The site on this DUF3806 domain-containing protein from Lachnospiraceae posed a mixed chemical problem: a binder had to cover aliphatic and aromatic side chains while accommodating charges of both signs and the polar backbone of exposed loops. All structures and outcomes here were computed predictions, untested by experiment.

Target sequence: MAYTKEDFDNWIFFISDKMDYFTNEFANENNLCLDYSIDSLNALEDWLLKKYEKISEIIEDKTLYNNTYNILDLCGVYVGEVFRKHIGGKWYMIMDNPKNVYYKLPVLTDPSYIGETYKCPITMVTACLDRRRGDYISWILNNNIENMKR

Starting minibinder, 91 residues: DDDDDDDDDEAVLLSSLSAETIDRLIKLYEAMINGDDDDALDDAIEVVEKAVSDENIREQLIQRVYAVALQALLGIPSGYPALLEERRRRQ

Computed backbone of the complex, before any changes:
Amino acid sequence: MAYTKEDFDNWIFFISDKMDYFTNEFANENNLCLDYSIDSLNALEDWLLKKYEKISEIIEDKTLYNNTYNILDLCGVYVGEVFRKHIGGKWYMIMDNPKNVYYKLPVLTDPSYIGETYKCPITMVTACLDRRRGDYISWILNNNIENMKR
Amino acid sequence: DDDDDDDDDEAVLLSSLSAETIDRLIKLYEAMINGDDDDALDDAIEVVEKAVSDENIREQLIQRVYAVALQALLGIPSGYPALLEERRRRQ
Repeated sequence: MAYTKEDFDNWIFFISDKMDYFTNEFANENNLCLDYSIDSLNALEDWLLKKYEKISEIIEDKTLYNNTYNILDLCGVYVGEVFRKHIGGKWYMIMDNPKNVYYKLPVLTDPSYIGETYKCPITMVTACLDRRRGDYISWILNNNIENMKR
Repeated sequence: DDDDDDDDDEAVLLSSLSAETIDRLIKLYEAMINGDDDDALDDAIEVVEKAVSDENIREQLIQRVYAVALQALLGIPSGYPALLEERRRRQ
């Protein structure tokens, strides 16, 4: 969990290392193809739904992947990177307005975004565990892609 | 001064809700934050699903409910003040 500007800058700095591990070693160990495609979001969601029954379980999972990484963070970063590939955006954190619903959560933002200024990939991961559709995260992304065409 | 307008998305979304719905959501958000009601998250989702017919607005509000739930589980302040502000504005 990032608490300071420096913590968030550090979080950004290590995204590429996290994704190298997640899309290669983690993906191979779990028979996943994490190629940043929209379909890969369904593969990841299926893995999540098989491993966790509810939101509290992923939050309480203290397993250190590659001796360092938290699973919710890995999944959230991957989802965000898939979104960035398809709809653009930059990672951002609201640090100075506790009234914002995404206060202190890593979000994506871009001037081209429609409907909402901020999109929160970590929240989409926990939401999919509650909604349990199997295609919830990709459905959100496809809706965003479709809305931006209009 | 770049801080005052980050609630514009919230105000627009909340303006689509009745005063009764806002009051219910405030109580459910309090229950999620305090850990008083294990069903509060599901109830909040149901309230939004029943109150909002526009799919785009409904999904945006649902995402905010999940954000509040996540922040509560992580011990971070949530978007609860935005709901209180909207209730005050309507009075």

Binder helix 4 made most of the starting interface. Its Y66 lay against target I55, A127, D130 and R131, its E59 and Q63 hydrogen-bonded to target Y136, and its R64 paired with target E116.

Trial 1 introduced D3S/A67R. In helix 1, D3 had grazed target N97; in helix 4, A67 had rested on target Y102. Against the starting design, the variant lost on predicted affinity. R67 hydrogen-bonded to target Y102 and reached T123, but binder D9 lost its hydrogen bonds to target T117. The bulky arginine may have shifted the fit, although neither substitution was tested alone.

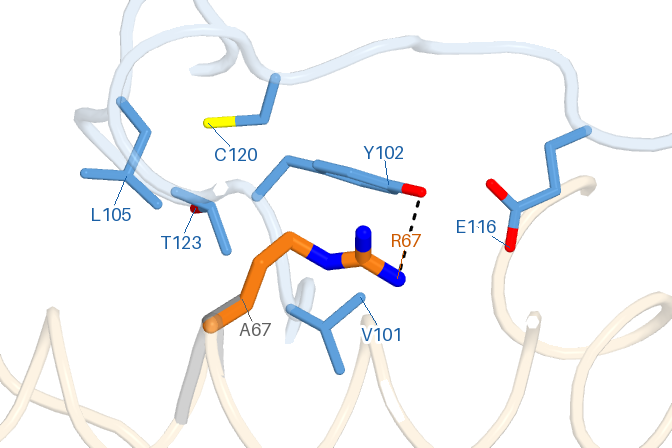
A67R, with the old side chain gray, the new one orange and target residues, including Y102 and T123, blue. These views use one predicted model apiece and draw its polar contacts as dashes; the description keeps to bonds found in a majority of the models.

Trial 2 combined D7E/L41I. D7, in helix 1, had brushed target N97 and K99, and L41, in helix 3, target I55 and D130. The pair had essentially no effect on modelled binding and was set aside. E7 stayed near N97 and I41 near I55 and D130, suggesting that these marginal contacts tolerated similar chemistry.

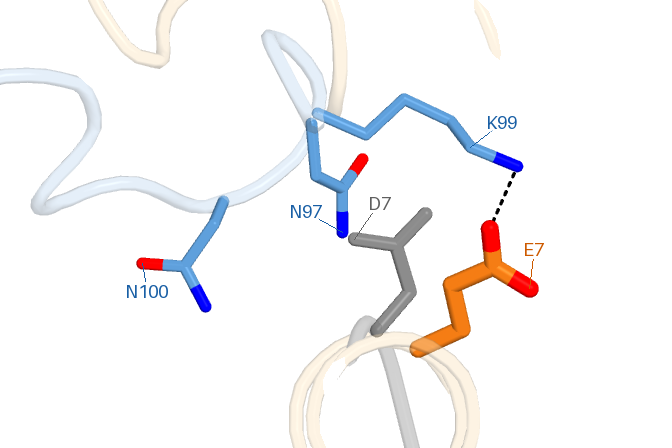
D7E beside target N97, K99 and N100.

Trial 3 tested D9H/A69Y. D9, in helix 1, had hydrogen-bonded to target T117, while A69, in helix 4, had no lasting partner. The substitutions strengthened predicted binding, and the variant became the working design. H9 lay against target G115 and hydrogen-bonded to its backbone, and Y69 covered target I55. Either the new loop contact or the added hydrophobic burial could have been responsible.

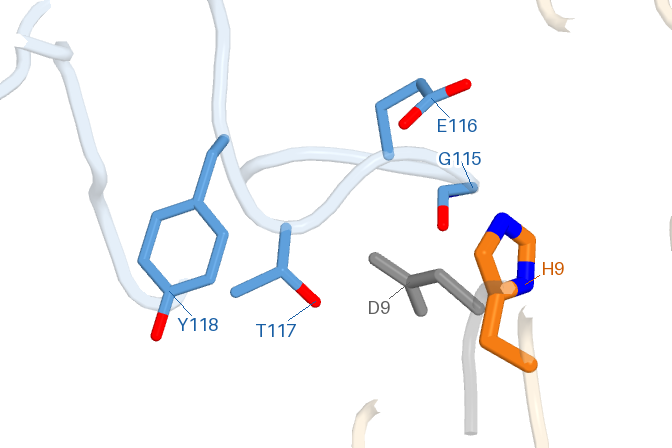
D9H beside target G115, E116, T117 and Y118.

Trial 4 made L70P in helix 4, where leucine had nestled against target L105 and I122. Against the working design, the variant lost heavily on computed affinity. P70 met target T126 instead, and binder E59 no longer leaned on target Y136. Proline probably both emptied a hydrophobic contact and distorted the helix, since it lacks a backbone amide hydrogen.

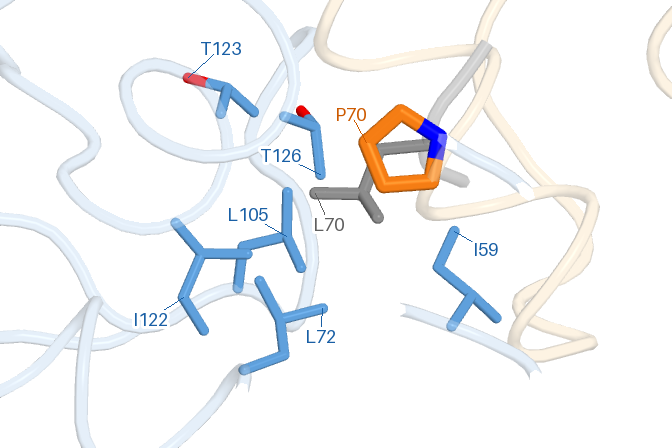
L70P among target L105, I122, T123 and T126.

Trial 5 placed L74Y further along that helix, where leucine had lightly touched target I59 and L105. The substitution was predicted to impair binding. Y74 pressed against both residues and target M1, so lost contact did not explain the result. Perhaps the larger ring or its hydroxyl was costly to accommodate.

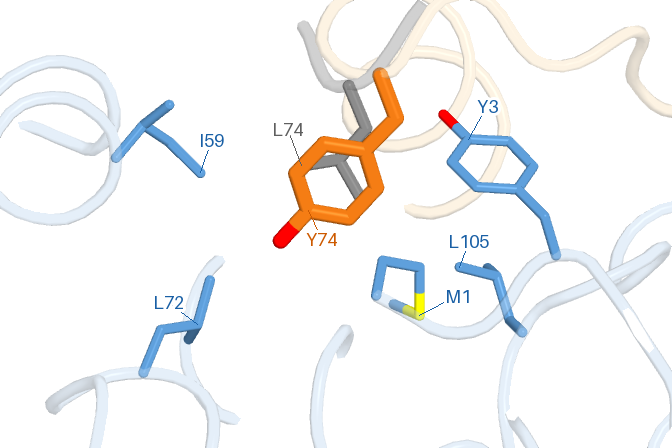
L74Y near target M1, I59 and L105.

Trial 6 tried E55L, at a helix 4 glutamate that had lain against target W139. It left modelled binding about unchanged and was not kept. L55 found no stable partner, and binder H9 lost its hydrogen bond to target G115. The glutamate's contact apparently contributed little.

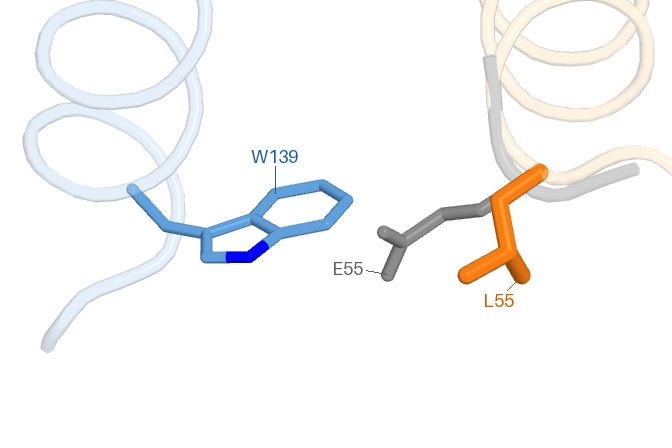
E55L beside target W139.

Trial 7 introduced G79S in the loop after helix 4, where glycine had skimmed target K99, N100 and V101. The variant won on predicted affinity, so G79S joined D9H/A69Y in the working design. S79 settled against target P98 and K99 and formed a backbone-to-backbone hydrogen bond with P98. Binder D6, H9 and I76 also gained packing against target Y118, E116 and Y103, respectively. Serine, being less flexible than glycine, may have steadied the loop in a shape suited to backbone pairing.

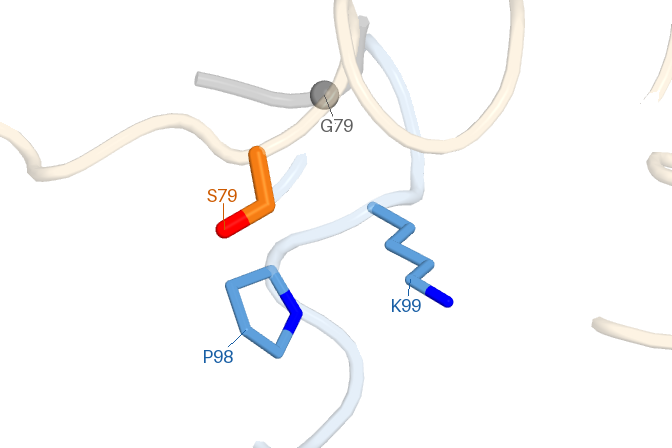
G79S beside target P98 and K99, with the old binder superimposed on the new pose.

Trial 8 paired D6N/Q71E. D6, in helix 1, had hydrogen-bonded to target N100 and touched Y118, close to the like charge of E116. Q71, in helix 4, had hydrogen-bonded to the backbone of target V101 and Y103 and rested on L105. Together, the substitutions impaired computed binding. N6 held no steady contact, and E71 lost the V101 bond. Either loss could have mattered; this trial could not separate them.

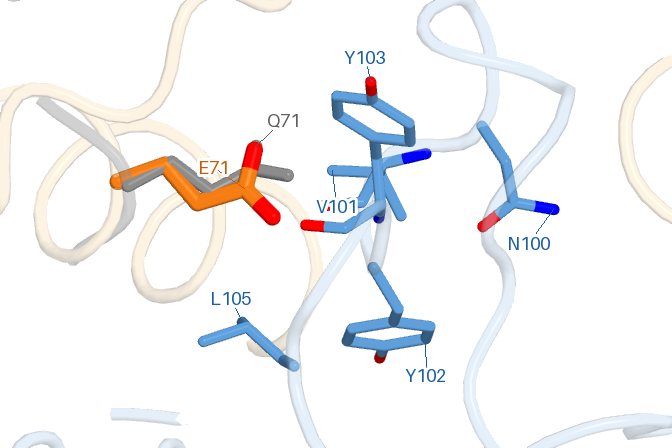
Q71E beside target V101, Y103 and L105.

Trial 9 made I45V in helix 3, where isoleucine had only just reached target R131. It weakened predicted binding. V45 grazed target D130 and R131, while binder H9 and S79 lost packing elsewhere. The local contacts offered no clear explanation, though removing a methyl group may have altered the binder's own packing.

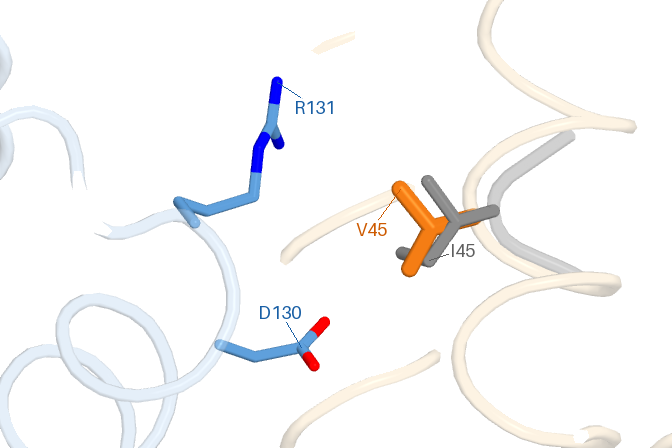
I45V near target D130 and R131.

Trial 10 tested Q71E alone, replacing the glutamine that had bridged the backbone of target V101 and Y103. Against the working design, it lost on modelled affinity. E71 retained Y103 and L105 as target partners but again gave up the V101 bond. Glutamine's amide can both donate and accept hydrogen bonds, whereas a carboxylate only accepts, so the missing donor was the likely cause. This substitution could have sufficed to explain trial 8.

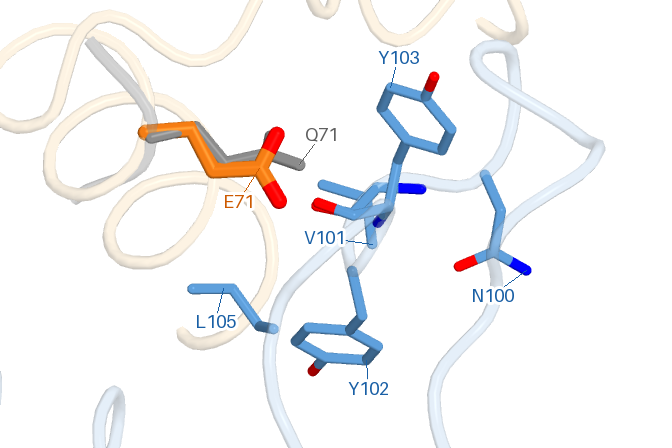
Q71E against the target loop containing V101, Y102 and Y103.

Trial 11 combined A19P/Q71E. A19, in helix 2, had made no persistent target contact, and Q71 had held the target's loop backbone. The pair was predicted to impair binding. P19 stayed out of the interface, and E71 again lacked the bond to target V101. Q71E plausibly accounted for the loss, leaving the proline's own effect unresolved.

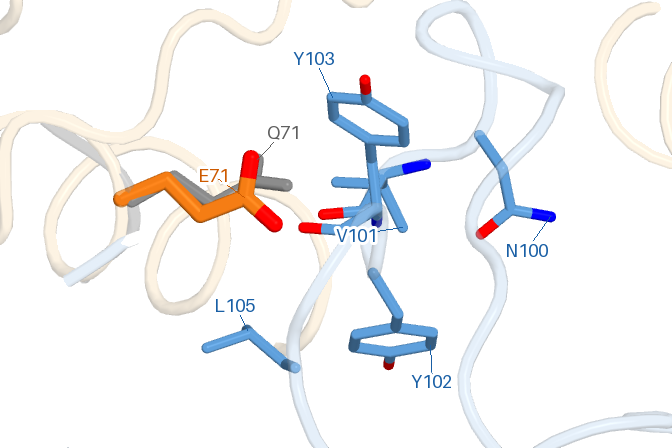
Q71E with target N100, V101, Y103 and L105.

Trial 12 put P77E in the loop after helix 4, where proline had brushed target P98 and Y103. The substitution weakened computed binding. E77 had no steady partner, and binder S79 lost its packing against target K99, although binder E85 gained a salt bridge to that lysine. Proline's rigidity may have helped to position the loop.

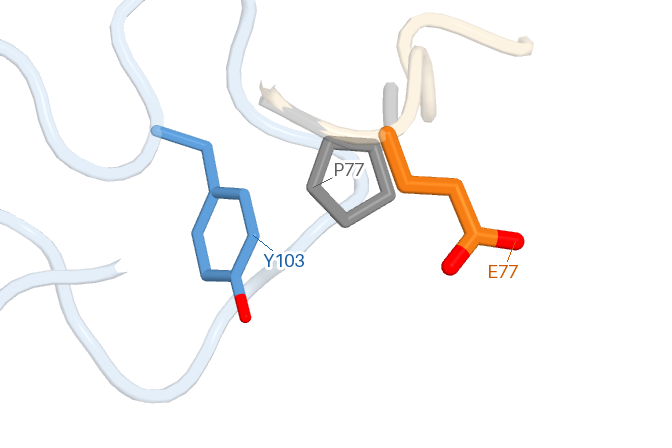
P77E beside target Y103.

Trial 13 introduced E49R in helix 3, where glutamate had formed a salt bridge with target R131. The variant lost to the working design on predicted affinity. R49 placed its positive charge next to R131, and binder S79 lost its backbone bond to target P98. Turning attraction into repulsion was the simplest explanation.

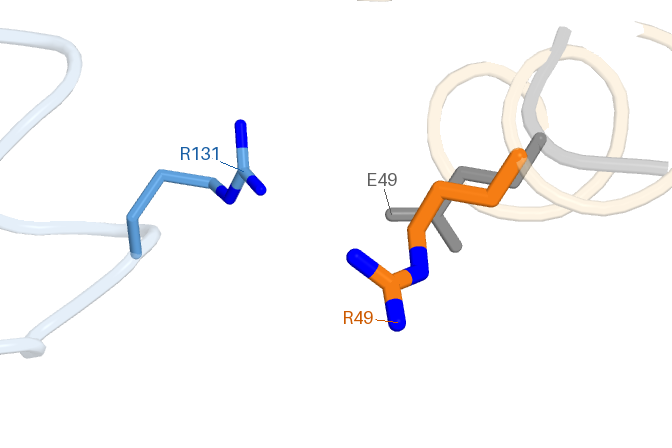
E49R beside target R131.

Trial 14 joined D6N/I45V. D6 had engaged target N100 and Y118, and I45 had grazed target R131. In this binder, the pair impaired modelled binding. N6 kept only a faint contact with N100, V45 skimmed target D130 and R131, and binder S79 lost its backbone bond. Because I45V had already been unfavorable alone, no separate cost could be assigned to D6N.

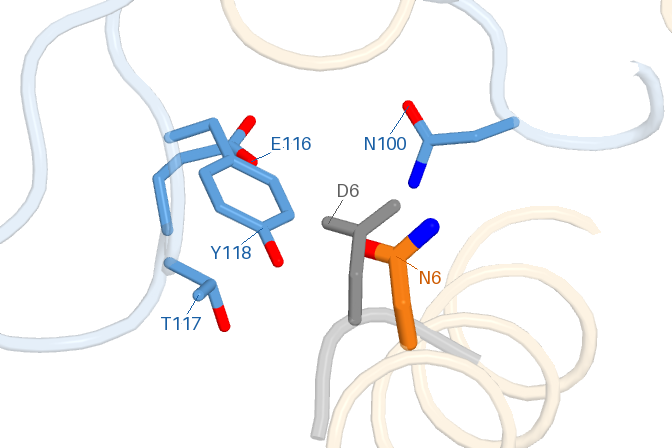
D6N near target N100, E116 and Y118.

Trial 15 tested L73Q/L83N. L73, in helix 4, had leaned on target I59, and L83, in helix 5, had just reached target K99. The substitutions left predicted binding about unchanged and were not carried forward. Q73 still lay against I59, while N83 contacted K99 and hydrogen-bonded to its backbone. The new bond may only have repaid the cost of taking polar groups out of water, or the two changes may have offset each other.

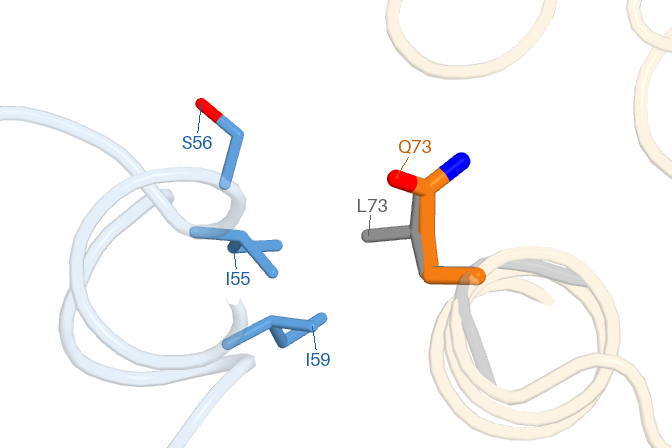
L73Q near target I55, S56 and I59.

The best design overall was that of trial 7, carrying D9H/A69Y/G79S. It was predicted to bind far better than the starting design, and its interface was modelled with confidence.

Final sequence: DDDDDDDDHEAVLLSSLSAETIDRLIKLYEAMINGDDDDALDDAIEVVEKAVSDENIREQLIQRVYAVYLQALLGIPSSYPALLEERRRRQ

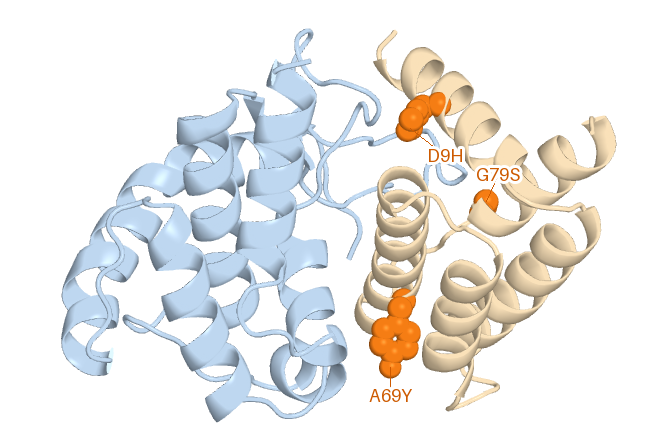
The whole final complex, with the target pale blue, the binder pale orange and the D9H/A69Y/G79S side chains as orange spheres.

For this target, the predictions favored an interface carried by binder helix 4: leucine at 70 against target L105 and I122, and a glutamine amide at 71 to bond with the backbone of target V101 and Y103. Binder Y66, E59, Q63 and R64 supplied aromatic packing, hydrogen bonds and a salt bridge, but were never varied. Around that core, the predictions favored an acid at binder position 49 facing target R131, isoleucine at 45, and a loop with proline at 77 and serine at 79. Binder H9 and Y69, meeting target G115 and I55, were favored as a pair.

The changes to avoid, by the same predictions, were proline at 70, a carboxylate at 71 or 77, a positive charge at 49, valine at 45, tyrosine at 74 and possibly arginine at 67. Extra contacts alone did not reliably improve modelled binding.